# A two-helix minibinder against a DNA alkylation repair enzyme

The surface covered in this study belongs to a DNA alkylation repair enzyme from Bacillales. It is formed by several helices and their adjoining loops, with aromatic and aliphatic side chains exposed among charged ones. The binder was an 81-residue minibinder of two helices.

Target sequence: MYFAGIIADAKCMTEADFERWIDGAYFYMLSDYVVAVTLAETDIAQEVADKWIASGEELRISAGWSCYCWLLGSRPDVQFEESKIARMLDMVKETIHESPERTKSSMNNFVYTTAVSYVAFHDKAVLTAQAIGPVEMKRDNKKPAILLAADNIQKAVDKNQLGFKRKYVRC

Starting binder sequence: SLELSIRVLPESAPHGLRYFIEQVEERVEDVAENSDDPEDVEEAIEDGEEDIAQFIKAFSRMLRQLQEMLEEEEREEEEQQ

Modelled complex:
């Protein structure tokens, strides 16, 4: 086994490593559930995610919003600049319906995750979810998916999940 | 193969796979709660199984790419010594 014993540590990965790695992510499953979650382990996560959200490329944008979902769901609230989170909610409200289909999904999830995991922003995130309403995501040869952030937020409220932060489990 | 073991994975890679599976399960549950047609539920399960199979195949490729990137960096570092 040529590679036995090699240990990958996300915190040792550079921005250039993430840029190379995401170039191989040809499905949203990879950009959002492999690359973005790994980026969220690092101290450069917000910086890289901000660049990706501004990049104009669908899967990079999706990964950037997804990275914020991972961060919000796992990091203490004090790690986020409140004015930035507020601007990001406003960006979703203003742009989600004209956004690329996979970006719609990650932006909608950002509203949901903010409402559930960042208690200080619960009210603004609920208003954002109400303002965007149902978000239609087109799918090839299938019925469109309808994303209902406001309904999903209410389900989390009913289950007493406000303020929830996930903990990483050792591999 | 050892190159696909946890020892070469970022610590969060298993979390991403677990979350994806959870999202598929939630989608199936939503269909079951909102549909009276048992065929709708069966279709959702089949779509979910297909999505998971596709993810696992692509996941292995992404991890192999990361491993190759990190090995290249290690070789470059050894050349600096």
């Amino acid at each position: 086994m040529y590679f036995a014993g090699i240990i990958a540590d996300a915190k040792c990965m550079t921005e250039a490593d993430f840029e190379r790695w995401i170039d191989g992510a040809y499905f949203y499953m990879l950009s959002d559930y492999v690359v973005a979650v790994t980026l969220a382990e690092t101290d450069i996560a917000q910086e890289v995610a901000d660049k990706w959200i501004a990049s104009g490329e669908e899967l990079r944008i999706s990964a950037g919003w997804s990275c914020y979902c991972w961060l919000l769901g796992s990091r203490p609230d004090v790690q986020f600049e409140e004015s930035k989170i507020a601007r990001m909610l406003d960006m979703v409200k203003e742009t989600i319906h004209e956004s690329p289909e996979r970006t719609k999904s990650s932006m909608n999830n950002f509203v949901y995750t903010t409402a559930v995991s960042y208690v200080a922003f619960h009210d603004k995130a609920v208003l954002t979810a109400q303002a965007i309403g149902p978000v239609e995501m087109k799918r090839d040869n299938k019925k469109p998916a309808i994303l209902l952030a406001a309904d999903n937020i209410q389900k989390a409220v009913d289950k007493n999940q406000l303020g929830f932060k996930r903990k990483y489990v050792r591999c | 193969s050892l190159e696909l073991s946890i020892r070469v994975l970022p610590e969060s890679a298993p979390h991403g796979l677990r979350y994806f599976i959870e999202q598929v399960e939630e989608r199936v549950e939503d269909v079951a709660e909102n549909s009276d047609d048992p065929e709708d539920v069966e279709e959702a399960i089949e779509d979910g199984e297909e999505d998971i199979a596709q993810f696992i195949k692509a996941f292995s490729r992404m991890l192999r790419q990361l491993q190759e990137m990190l090995e290249e960096e290690e070789r470059e570092e050894e050349e600096q010594q």

All structures and binding effects described here were computed, not measured. Each mutant was made from the best design so far, called the parent, and was compared with it.

## Arginine 7 to glycine and glutamine 67 to histidine

Replacing arginine 7 with glycine and glutamine 67 with histidine left predicted binding about unchanged. In the first helix, Arg7 had rested against the target's Ile7, whereas glycine made no lasting contact. In the second, histidine only grazed the target's Ile6. The binder shifted, bringing its Leu63 against the target's Phe3, which may have offset the loss. The starting design remained the parent.

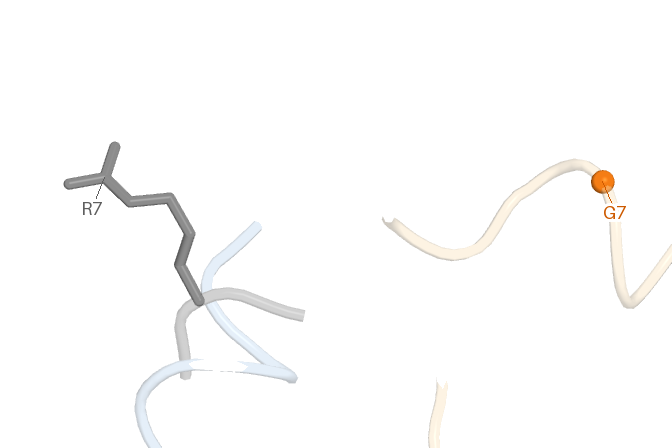
Arginine 7 to glycine, with the old binder superposed on the new pose; close-ups show old side chains in gray, new ones in orange and target residues in blue, though none is near enough to appear here. Here and below, any dashes link polar atoms that lie close in one sampled model; some don't hold up in repeat predictions, and the text doesn't count them.

## Histidine 15 to phenylalanine

Changing histidine 15 to phenylalanine was predicted to benefit binding. The histidine, in the first helix, had lain against the target's Tyr168 and Val169 and hydrogen-bonded to the Val169 backbone. The binder moved, and phenylalanine settled against the target's Phe3, Ile6, Val37 and Arg170. Covering these largely nonpolar neighbors with a nonpolar ring probably outweighed the lost hydrogen bond. This mutant became the parent.

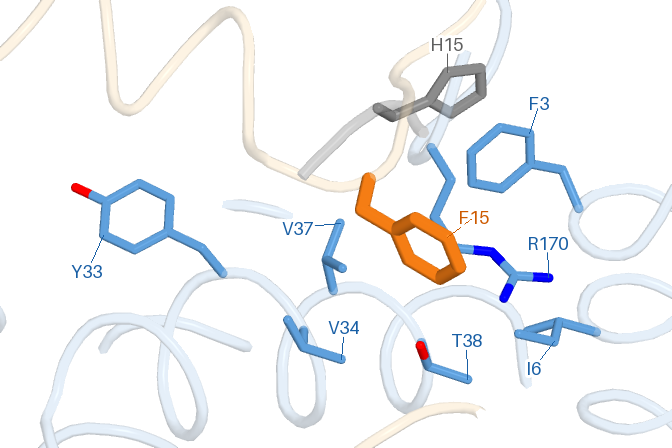
Histidine 15 to phenylalanine, near the target's Phe3, Ile6, Val37 and Arg170.

## Alanine 13 to isoleucine and glutamate 43 to aspartate

The mutant combining alanine 13 to isoleucine with glutamate 43 to aspartate was a better predicted binder than its parent. Alanine had made no persistent contact, but the larger isoleucine reached the target's Val34. In the second helix, aspartate gave up a marginal contact with the target's Lys142. The pose shifted again, and the binder's Ser1, Leu2 and Leu4 met the target's Asp17, Arg20 and Asp9, respectively. Added nonpolar contact was a plausible cause, although neither replacement was tested alone. Both were carried forward.

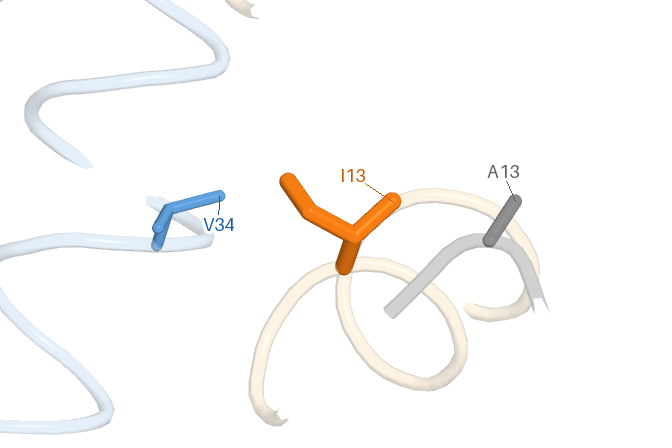
Alanine 13 to isoleucine beside the target's Val34, with the old binder superposed on the new pose.

## Arginine 7 to glutamate and glutamine 23 to serine

When arginine 7 became glutamate and glutamine 23 became serine, predicted affinity fell. By this stage the binder's Arg7 formed a salt bridge with the target's Asp9. Glutamate, with the opposite charge, could not keep it, and the binder's first residues lost their new contacts as the pose moved. Serine, like glutamine, only brushed the target's Tyr33. The charge reversal was therefore the likelier cause, though it was not isolated. The parent was retained.

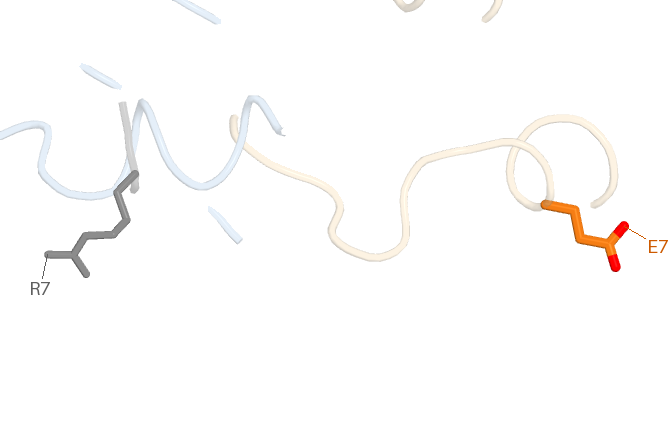
Arginine 7 to glutamate, with the old binder superposed on the new pose and no target residue near enough to draw.

## Phenylalanine 55 to arginine and glutamine 65 to asparagine

Replacing phenylalanine 55 with arginine and glutamine 65 with asparagine brought a large regression in predicted binding. Both positions lay in the second helix. Phe55 had nestled among the target's Phe27, Met29, Leu30 and Val34, and Gln65 had hydrogen-bonded to the target's Tyr26. The mutant could not be placed reliably, so its contacts were unknown. Burying a charge in such an oily patch would be costly, but the shorter amide may also have contributed. Neither replacement was kept.

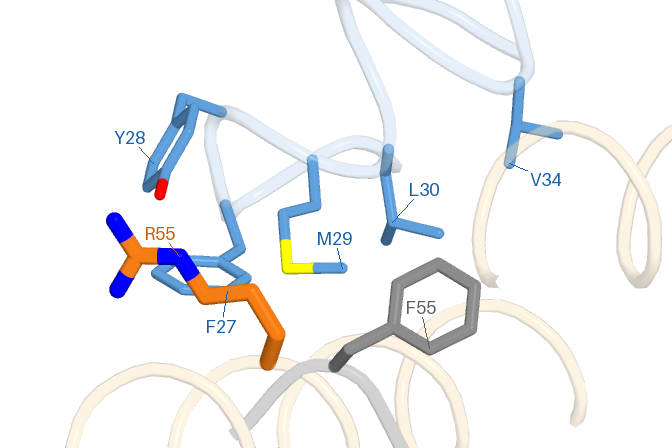
Phenylalanine 55 to arginine among the target's Phe27, Met29, Leu30 and Val34, with the mutant superposed on the parent's pose.

## Arginine 7 to tryptophan

Changing arginine 7 to tryptophan was predicted to be highly detrimental. The salt bridge to the target's Asp9 disappeared, and the indole lay instead on the target's Phe3, Ala4 and Gly5. In the shifted pose, the binder's Ser1, Leu2 and Leu4 lost contacts, as they had in the glutamate mutant. Arginine seemed to help hold this end of the helix, a role it may have lacked when glycine was tolerated, before the salt bridge existed. The parent stood.

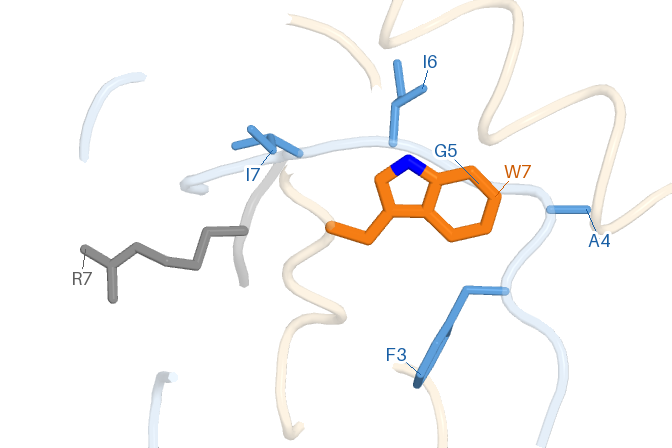
Arginine 7 to tryptophan near the target's Phe3, Ala4 and Gly5, with the old binder superposed on the new pose.

## Glycine 16 to aspartate and aspartate 30 to glutamine

The mutant with glycine 16 to aspartate and aspartate 30 to glutamine was a far worse predicted binder. Glycine had lightly touched the target's Tyr33, and Asp30 the target's Lys155. The binder now took a different pose, with Asp16 paired to the target's Arg170 and Gln30 skimming its Leu148 and Asn152. The old arrangement may have had no room for a charged side chain at position 16, though the two effects could not be separated. The mutant was discarded despite its new salt bridge.

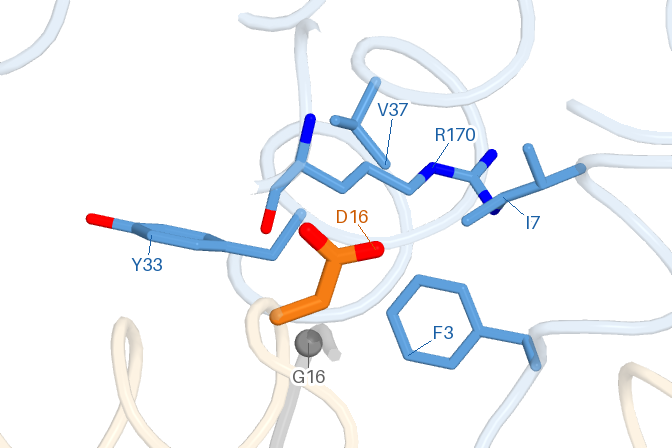
Glycine 16 to aspartate, near the target's Tyr33, Val37 and Arg170.

## Serine 5 to glutamine and tyrosine 19 to valine

With serine 5 changed to glutamine and tyrosine 19 to valine, predicted affinity rose greatly. Serine had merely rested on the target's Asp17 and Trp21, whereas the longer glutamine also hydrogen-bonded to both. Tyrosine had contacted the target's Tyr33 and Trp70, while the compact valine sat against Trp70 and Arg166. The binder's Phe15 also reached Arg166, and its Glu22 formed a salt bridge there. New hydrogen bonds and a closer fit may both have helped. The pair passed into the new parent.

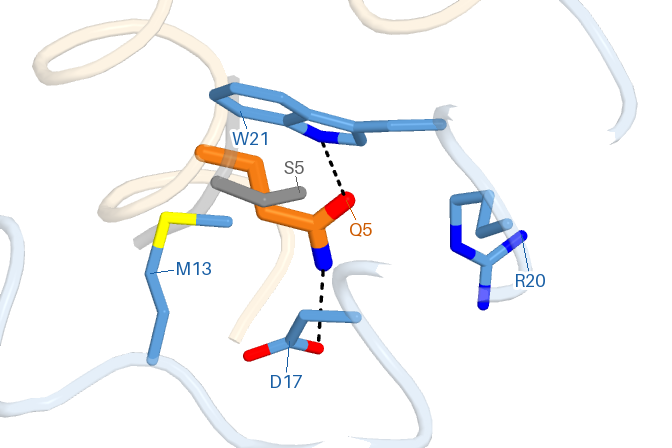
Serine 5 to glutamine, near the target's Met13, Asp17, Arg20 and Trp21.

## Valine 19 to leucine

Replacing valine 19 with leucine marked a steep predicted regression from the parent. Leucine still touched the target's Trp70 but exchanged Arg166 for Val37, which the binder's Phe15 ceased to contact. The binder's Val8 and Ser12 also lost packing, and new hydrogen bonds elsewhere did not compensate. Since both side chains are nonpolar, shape was the probable cause, with the longer leucine intruding on its neighbor's space. Valine was retained.

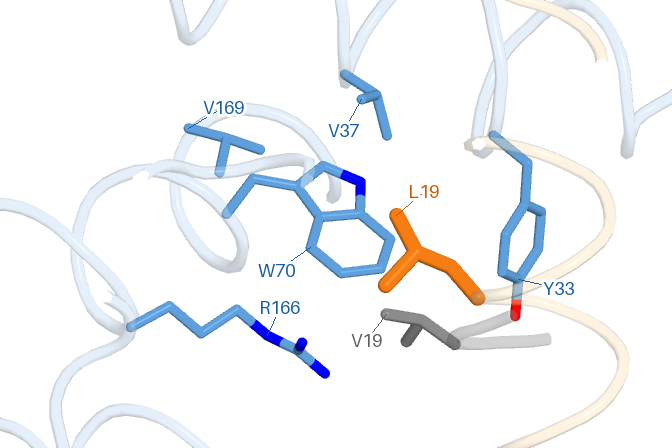
Valine 19 to leucine, near the target's Val37, Trp70 and Arg166.

## Arginine 18 to glutamine and glutamine 23 to tyrosine

Together, arginine 18 to glutamine and glutamine 23 to tyrosine were predicted to harm binding severely. Position 18 lost only a glancing contact with the target's Cys171. Gln23, however, had by now packed against and hydrogen-bonded to the target's Tyr33. Tyrosine instead lay on the target's Tyr28 and bonded to its Arg102, while the binder's Asp51 lost contact with the target's Phe27 and Tyr28. The bulky ring may have disturbed this region, but it was not tested alone. The parent was unchanged.

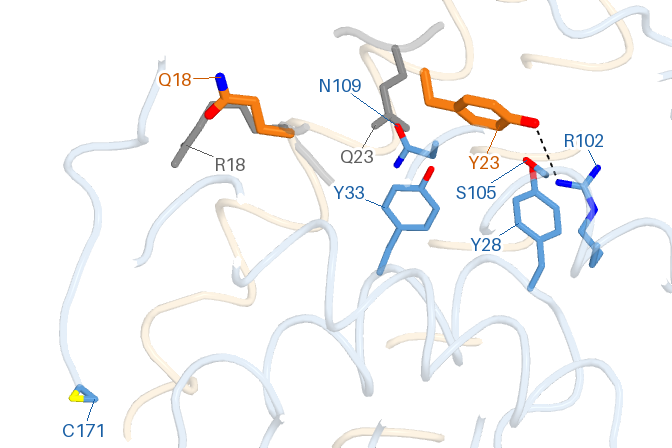
Glutamine 23 to tyrosine and arginine 18 to glutamine, with the target's Tyr28, Tyr33, Arg102 and Cys171.

## Phenylalanine 20 to tryptophan

The phenylalanine 20 to tryptophan mutant surpassed its parent in predicted binding. Phenylalanine had packed against the target's Tyr28, Met29 and Tyr33. Tryptophan preserved the packing on the last two and formed a hydrogen bond with Tyr28. Its indole, an aromatic surface bearing a hydrogen-bond donor, apparently suited a nonpolar site with a polar edge. This replacement was carried forward.

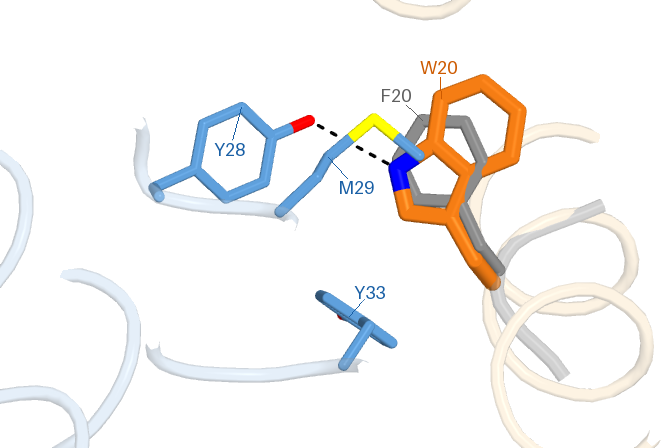
Phenylalanine 20 to tryptophan, beside the target's Tyr28, Met29 and Tyr33.

## Leucine 9 to phenylalanine

When leucine 9 was changed to phenylalanine, predicted affinity declined. Both side chains packed from the first helix onto the target's Trp21 and Val34, so the contacts did not explain the difference. The rigid ring may simply have fitted less well. Leucine stayed.

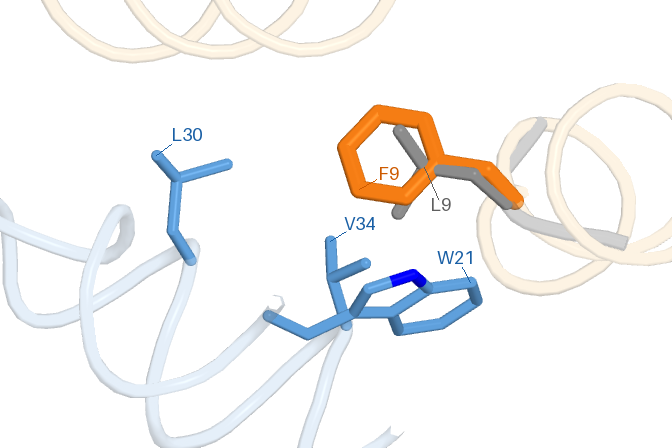
Leucine 9 to phenylalanine, near the target's Trp21, Leu30 and Val34.

## Leucine 9 to phenylalanine and glutamine 54 to glutamate

Pairing leucine 9 to phenylalanine with glutamine 54 to glutamate gave a predicted step back from the parent. The ring now touched the target's Trp21 but not Val34. Glutamate rested on the target's Phe27 as glutamine had, although the binder's Ala58 lost that contact. Phenylalanine alone had already been unfavorable, so the effect of glutamate remained unclear. Neither was adopted.

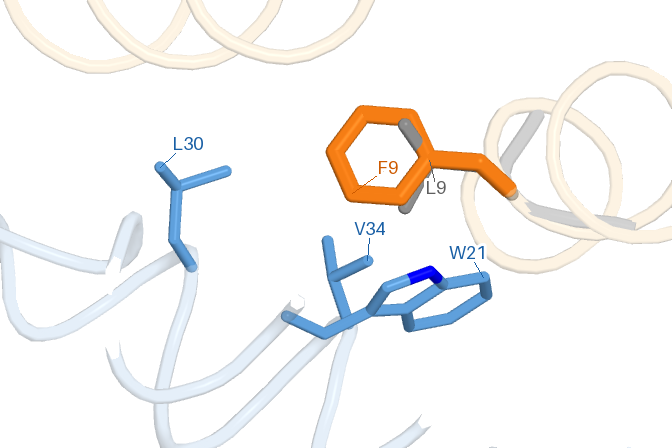
Leucine 9 to phenylalanine in the double mutant, near the target's Trp21, Leu30 and Val34.

## Glutamate 3 to alanine and valine 8 to isoleucine

The combination of glutamate 3 to alanine and valine 8 to isoleucine was predicted to be very damaging. Neither residue at position 3 held a contact. Val8, by contrast, had fitted among the target's Asp9, Ala10, Met13 and Trp21, with a backbone hydrogen bond to Arg170. Isoleucine made only a backbone bond to the target's Ala8, and the binder's Leu4 left the target's Cys12 and Met13. One extra methyl group may have overfilled the site, although an indirect effect of alanine was possible. The parent was kept.

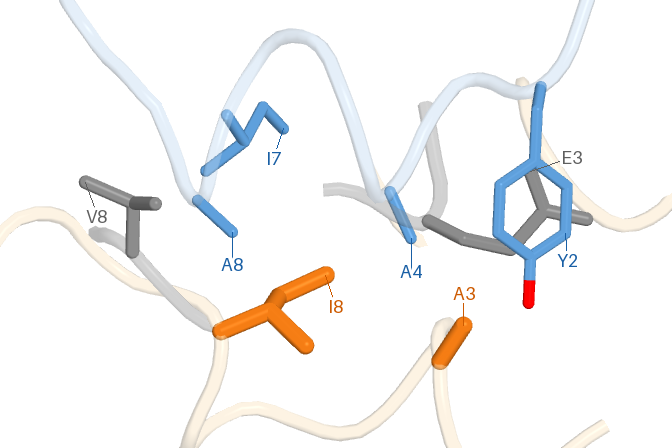
Valine 8 to isoleucine and glutamate 3 to alanine near the target's Tyr2, Ala4, Ile7 and Ala8, with the old binder superposed on the new pose.

## Valine 19 to glutamine and glutamine 54 to tyrosine

The mutant bearing valine 19 to glutamine and glutamine 54 to tyrosine was a poorer predicted binder than its parent. Gln19 touched the target's Trp70 but, like leucine, missed Arg166. Tyr54 added the target's Tyr26 to the existing Phe27 contact. The pose shifted, costing the binder's Leu4 its packing and Gln5 its hydrogen bond to the target's Asp17. The result fitted a preference for a compact side chain at position 19, without excluding a role for tyrosine. Both replacements were dropped.

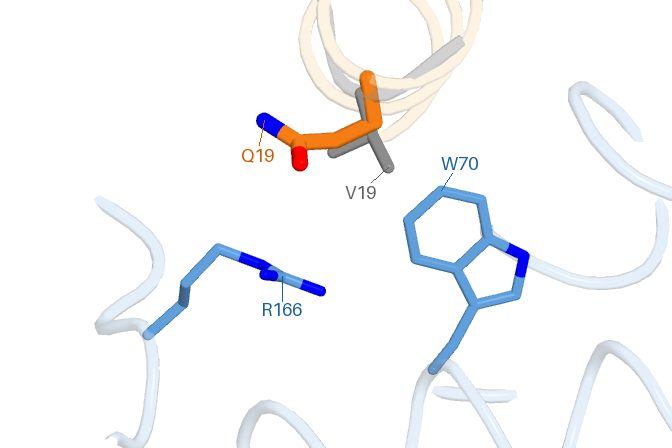
Valine 19 to glutamine, beside the target's Trp70 and Arg166.

## The final design

The best design overall was the mutant that introduced tryptophan 20, which also carried Gln5, Ile13, Phe15, Val19 and Asp43. Its interface was modelled with confidence, and it was predicted to bind far better than the starting design.

Final binder sequence: SLELQIRVLPESIPFGLRVWIEQVEERVEDVAENSDDPEDVEDAIEDGEEDIAQFIKAFSRMLRQLQEMLEEEEREEEEQQ

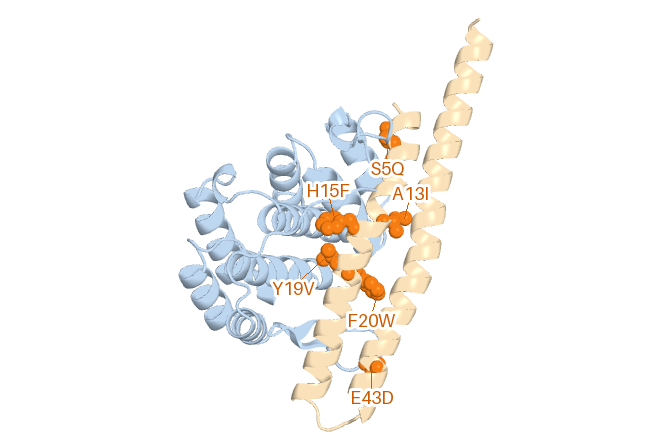
The final complex, with the target in pale blue, the binder in pale orange and side chains that differ from the start as orange spheres.

## What the predictions favored

The predictions favored a closely fitted nonpolar core. In the binder's first helix, this meant Val8 and Leu9 against the target's Trp21, Phe15 against Val37 and Trp70, and a compact Val19 against Trp70 and Arg166. The binder's Trp20 combined packing on the target's Met29 and Tyr33 with a hydrogen bond to Tyr28. From the second helix, Phe55, Phe59 and Met62 covered the target's Leu30 and its neighbors, though only Phe55 was ever varied.

Around this core, the models favored amides at binder positions 5 and 23, bonded to the target's Asp17 and Trp21 and to its Tyr33, respectively. Acidic binder residues, including Glu22, Asp30 and Asp47, paired with the target's Arg166, Lys155 and Lys142.

Single replacements argued against tryptophan at binder position 7, phenylalanine at 9 and leucine at 19. Paired replacements suggested, less firmly, avoiding extra bulk at 8 and 23, an acid at 7 or 16, and a charge at 55. A new contact was of little predicted value when it came at the expense of the fit around it.